Q: What is the target?

A: Human T cell receptor alpha variable 26-1. The site is a face of beta strands and nearby loops, mixing aromatic, aliphatic and polar side chains.

Q: Here is the target sequence: KTTQPTSMDCAEGRAANLPCNHSTISGNEYVYWYRQIHSQGPQYIIHGLKNNETNEMASLIITEDRKSSTLILPHATLRDTAVYYCIVRV

And the starting minibinder, in which the mutations are made: ELKLVLDKEGRKLWYNPTDDGFNLFFFNEDDEDKGFVFKFTKKDGEWTVQVWRYGPGGSVEELSDEEAEEVLREVLEENPDVAEILKKLMQ

Predicted complex (target, then binder):
């Protein structure tokens, strides 16, 4: 199991694309994305195993070999400014 | 702004400064039940802590004040290197 937080500040603007590298991911591990807005606790965003996922907050794009993924925030605003991170786990 | 401050024996500790303190993200690859976020806040010279536990399916549960104190104590007792890092950060 590997855990690899990736962080990017997200400011008001266009779509944001946040990368995560997980070259040691095993076949039963998921990629989870969370964020932590200033003064708040962590908030779950999305997770996936091998298929691309989309929900009301974000899209998650996972490569065919599952060694990397990208979180897409299609219309980031100032309300989305946070520390973002990915975790690989079962 | 996230900084990896411990990567040893399957344990990772990430540090993130905030305006009034800092966050510590603790992960243990050998025990999935031991993933926590500690949010330390200093107000009027006093430190307080909030703790969240990662769980199945992406869940993240905020612990009560009593559980948070217990979890912090247990993590520091089981991980003296984390305790030393925390001691330096709180000075």
């Amino acid at each position: 199991k590997t855990t690899q937080p990736t962080s990017m500040d997200c400011a008001e603007g266009r779509a944001a694309n946040l990368p995560c590298n997980h070259s040691t991911i095993s076949g039963n591990e998921y990629v989870y994305w969370y964020r932590q807005i200033h003064s708040q606790g962590p908030q779950y965003i999305i997770h996936g195993l091998k298929n691309n996922e989309t929900n009301e907050m974000a899209s998650l794009i996972i490569t065919e070999d599952r060694k990397s993924s990208t979180l897409i925030l299609p219309h980031a605003t100032l309300r989305d400014t946070a520390v973002y991170y990915c975790i690989v786990r079962v | 702004e996230l900084k990896l401050v411990l990567d040893k024996e399957g344990r990772k500790l990430w540090y993130n400064p905030t305006d009034d303190g800092f966050n510590l993200f603790f992960f243990n690859e050998d025990d999935e039940d031991k993933g926590f976020v500690f949010k330390f806040t200093k107000k009027d010279g006093e430190w307080t802590v909030q703790v969240w536990r990662y769980g199945p399916g992406g869940s993240v549960e905020e612990l009560s004040d009593e559980e948070a104190e217990e979890v912090l104590r247990e993590v520091l007792e089981e991980n003296p290197d984390v305790a030393e890092i925390l001691k330096k950060l709180m000075q």

What is the evidence?

A: Structures and outcomes alike are computed, and none has been confirmed by experiment.

Q: The first step is E32D/G35F. Binder Glu32 forms a salt bridge with target Arg89, while Gly35 has no lasting contact. Is binding tightened or loosened?

A: Seemingly neither, in the prediction, so the start remains the current lead. Asp32 trades the bridge for a backbone hydrogen bond, and Phe35 meets target Ile87. Gains and losses may cancel.

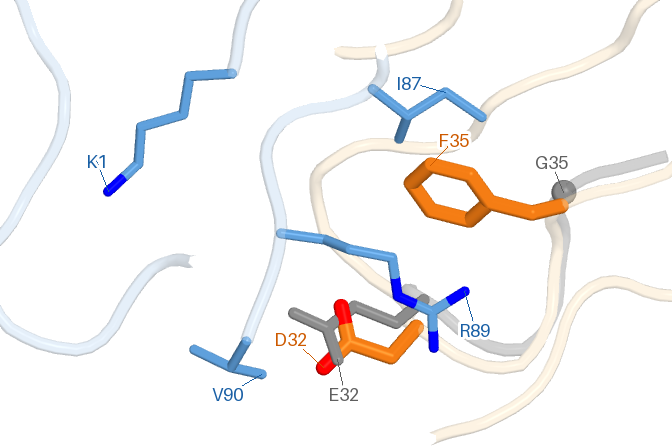
E32D/G35F near target Ile87 and Arg89, with old side chains gray, new ones orange and target residues blue. Throughout, dashed lines are the polar contacts of just the one model drawn; some don't hold up in repeat predictions, and the text doesn't count them.

Q: Binder Lys3 has no regular partner, and Phe25 rests against target Tyr85. Which direction does binding move with K3E/F25A?

A: Downward, as modelled. Ala25 still reaches target Tyr85, but binder Tyr54 loses its hydrogen bond there. Since Glu3 makes no contact, the missing ring is the likelier cause.

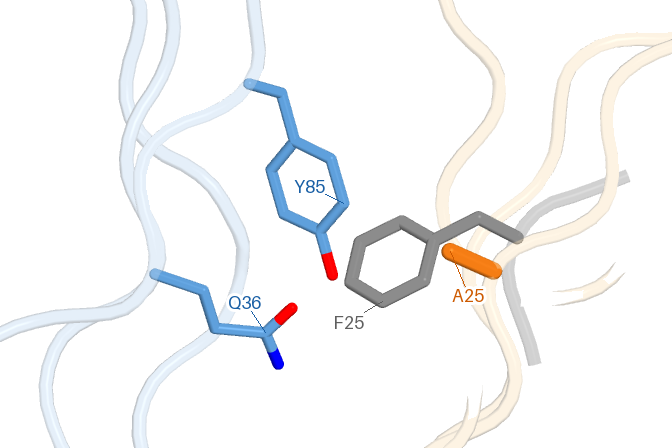
F25A beside target Gln36 and Tyr85.

Q: Binder Tyr54 lies against target Tyr34, Tyr85 and Ile87, Gly57 grazes the surface, and Gly58 has a backbone hydrogen bond to target Tyr34. Is Y54A/G57D/G58E a weaker or stronger partner?

A: Weaker, the prediction suggests. Ala54 and Asp57 make backbone hydrogen bonds to target Arg89 and Tyr32 respectively, Glu58 meets target Tyr44, and the binder shifts position. Lost bulk or lost glycine flexibility could be responsible.

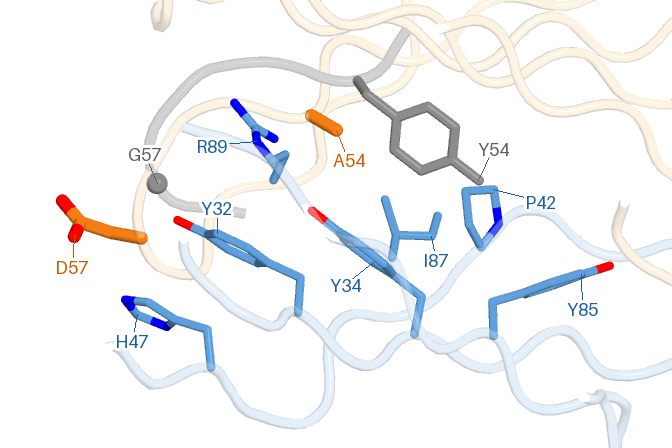
Y54A/G57D among target Tyr32, Tyr34, Tyr85 and Arg89.

Q: Binder Leu2 touches target Pro5 and Val83, Trp14 shares that proline, and Lys12 is unengaged. With L2K/K12R/W14E, is binding tightened or loosened?

A: Neither is predicted. Lys2 and Arg12 hydrogen-bond to the target backbone, perhaps offsetting the lost ring, and Glu14 stays against the proline.

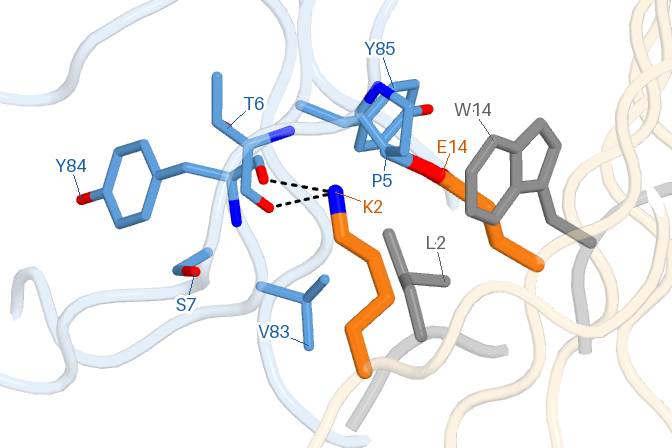
L2K/W14E near target Pro5, Thr6, Val83 and Tyr84.

Q: Binder Phe25 covers target Tyr85, Glu32 pairs with target Arg89, and Tyr54 spans target Tyr34, Tyr85 and Ile87. Which way does binding move with F25A/E32D/Y54L?

A: Upward, as computed, making this the current lead. Leu54 fits against target Tyr34 and Pro42 and makes a backbone hydrogen bond to Arg89. Binder Asp32 disengages, while Leu2 and Trp14 join Ala25 at target Tyr85. This repacking may explain why alanine is tolerated here, but no single mutation can take the credit.

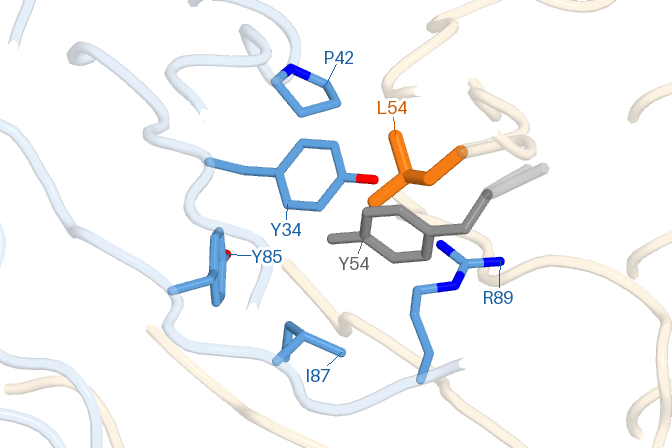
Y54L among target Tyr34, Pro42, Tyr85 and Arg89.

Q: Binder Lys12 now brushes target Thr2, and Trp14 lies on target Gln4 and Tyr85. Is K12Y/W14Q a weaker or stronger partner?

A: Weaker, by prediction. Tyr12 reaches target Gln4, Tyr85 and Ile87, and Gln14 touches target Thr6 and Tyr85, but binder Leu2 loses its hydrophobic contacts. The broad tryptophan ring may matter more in this arrangement than at the start.

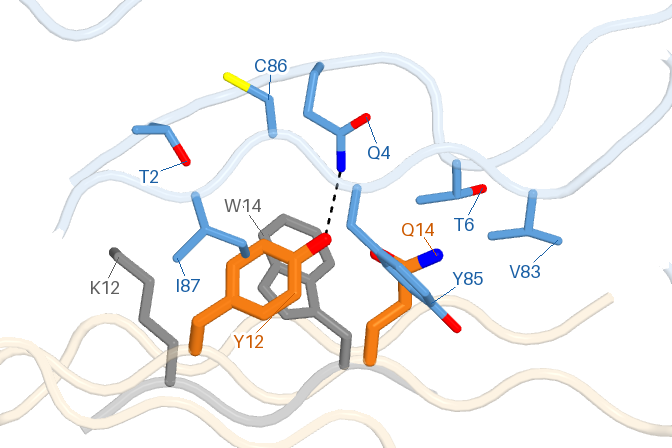
K12Y/W14Q near target Gln4, Thr6, Tyr85 and Ile87.

Q: Binder Glu1 skims target Ser7, while Leu4 and Asp7 hold nothing. Does E1M/L4Q/D7E tighten or loosen binding?

A: Neither, by the look of the model. Met1 meets target Cys10 and the other two only graze the target. Binder Trp14 loses its packing, possibly cancelling any gain.

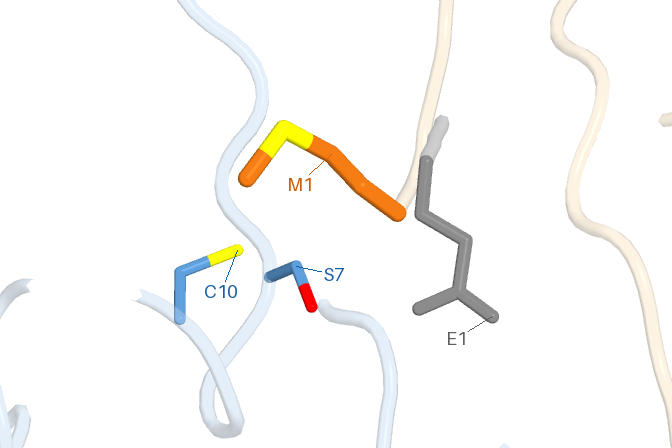
E1M beside target Ser7 and Cys10.

Q: Binder Asp7 is still free, and Gly35 just reaches target Arg89. Where does binding go with D7E/G35F?

A: Upward, in the prediction, and this becomes the current lead. Phe35 lies across target Ile87 and Arg89, Glu7 brushes target Thr2, and binder Lys12 and Glu29 gain hydrogen bonds to the target's first residues. The ring plausibly fills space that glycine leaves empty, though its effect is not isolated.

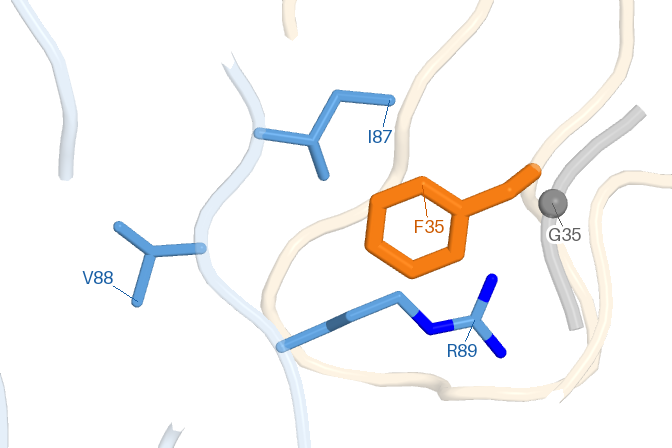
G35F beside target Ile87, Val88 and Arg89.

Q: F35N/E74K replaces that ring on target Ile87 and Arg89, along with a noncontacting helix residue. Is this partner weaker or stronger?

A: Apparently neither, as modelled. Asn35 hardly reaches those residues, but binder Asp32 gains contacts with target Arg89 and Val90, which may compensate. The ring seems replaceable.

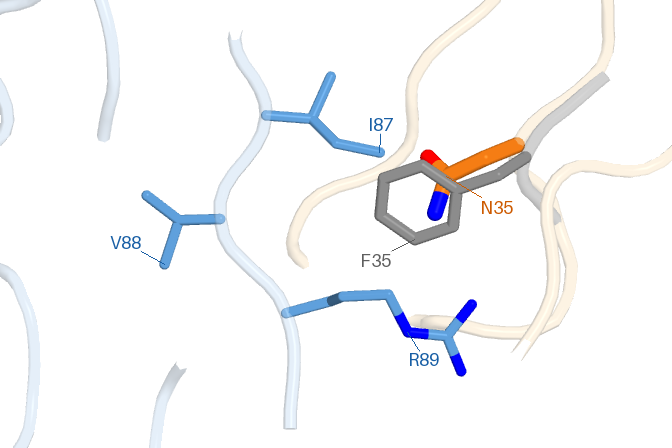
F35N beside target Ile87, Val88 and Arg89.

Q: Binder Leu2 touches target Val83 and Tyr85, Asn16 shares that valine, and Phe27 covers target Tyr85 and Ile87. With L2T/N16F/F27W, is binding tightened or loosened?

A: Loosened, the model suggests. Thr2 keeps only the valine, Phe16 spreads over target Gln36, Val83 and Tyr85, and Trp27 sits on target Ile87 and Arg89. Contacts with target His38 disappear, so the larger rings may disturb the fit.

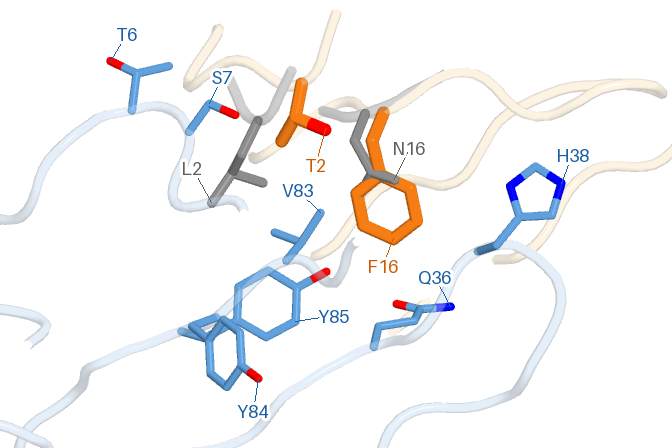
L2T/N16F near target Gln36, His38, Val83 and Tyr85.

Q: Binder Leu2 has those same partners, and Gly57 has a backbone hydrogen bond to target Tyr32. Which direction does binding move with L2E/G57D?

A: Nowhere; predicted binding stays flat. Glu2 keeps target Val83 and hydrogen-bonds to Ser7, perhaps balancing the bond that binder Asp57 gives up.

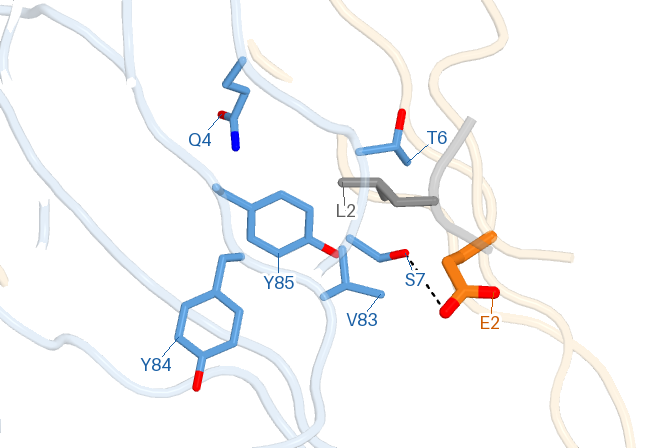
L2E near target Ser7, Val83 and Tyr85.

Q: Binder Asp32 now has a backbone hydrogen bond to target Arg89, and Phe35 covers target Ile87 and Arg89. Is D32Y/F35D a weaker or stronger partner?

A: Neither, as computed. Tyr32 keeps the backbone bond, and Asp35 forms a salt bridge with the arginine. Charge pairing may substitute for ring packing.

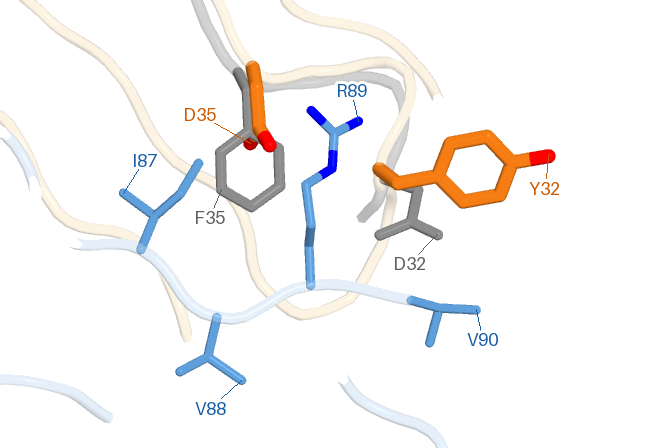
D32Y/F35D near target Ile87, Arg89 and Val90.

Q: Binder Asn16 rests on target Val83, and Phe35 on target Ile87 and Arg89. Does N16E/F35D tighten or loosen binding?

A: It is predicted to loosen. Asp35 forms the same bridge, and Glu16 keeps the valine and bonds to target His38, but binder Lys12 lets go of target Thr2. Since F35D is tolerated in the previous step, suspicion falls on Glu16, whose length or charge may suit the valine's surroundings poorly.

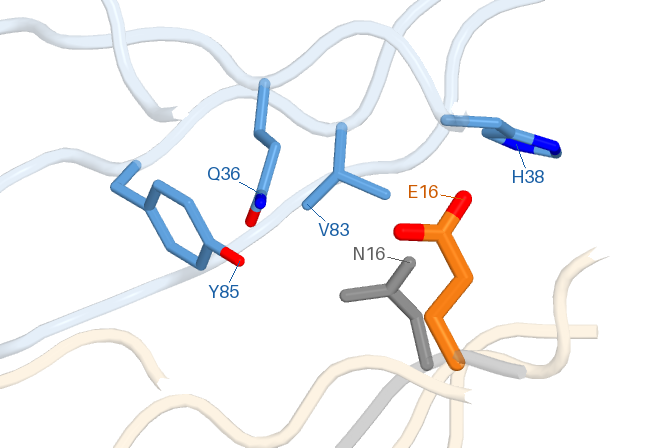
N16E near target Gln36, His38 and Val83.

Q: Binder Leu2 touches target Val83 and Tyr85, and Asp32 has its backbone bond to target Arg89. Which way does binding move with L2A/D32S?

A: Slightly upward, in the prediction, so this becomes the current lead. Ala2 retains only the valine, and Ser32 keeps the backbone bond. The contacts do not explain the small gain.

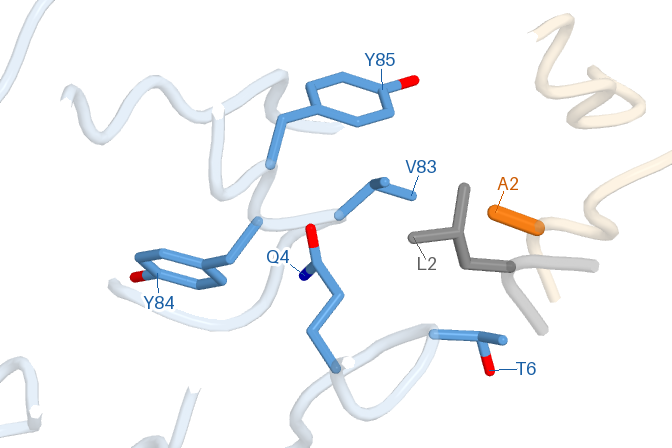
L2A near target Val83 and Tyr85.

Q: Which design is best overall?

A: That one, carrying L2A/D7E/F25A/E32S/G35F/Y54L relative to the start. It is predicted to bind far better, and its interface is modelled with confidence.

Its sequence is: EAKLVLEKEGRKLWYNPTDDGFNLAFFNEDDSDKFFVFKFTKKDGEWTVQVWRLGPGGSVEELSDEEAEEVLREVLEENPDVAEILKKLMQ

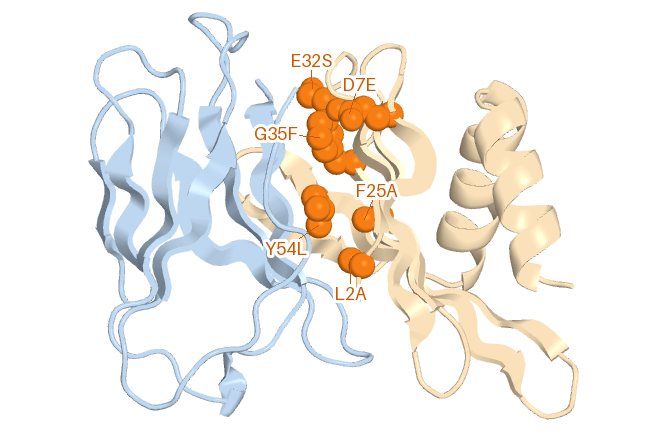
The final complex, with the target pale blue, the binder pale orange and side chains that differ from the start as orange spheres.

Q: So what does this target want from a binder?

A: The predictions favor hydrophobic cover for two patches. Binder Trp14 and Phe27 supply rings for the patch around target Tyr85 and Ile87, with small Ala25 alongside. Binder Val37, Trp52, Leu54 and Val60 gather around target Pro42, the last two also reaching Tyr34.

At binder position 35, facing target Arg89, phenylalanine features in the best design, though asparagine or aspartate can serve in combination with other mutations. Binder position 32 needs no charge for its backbone bond, and alanine suffices at position 2. Beside target Val83, a compact, neutral asparagine is favored at binder position 16.

The predictions disfavor combinations that put a ring or an acid at binder position 16, swap Trp14 for glutamine, cut position 54 to alanine while replacing nearby glycines, or remove the Phe25 ring while keeping Tyr54. Because these mutations come in groups, each preference remains an inference.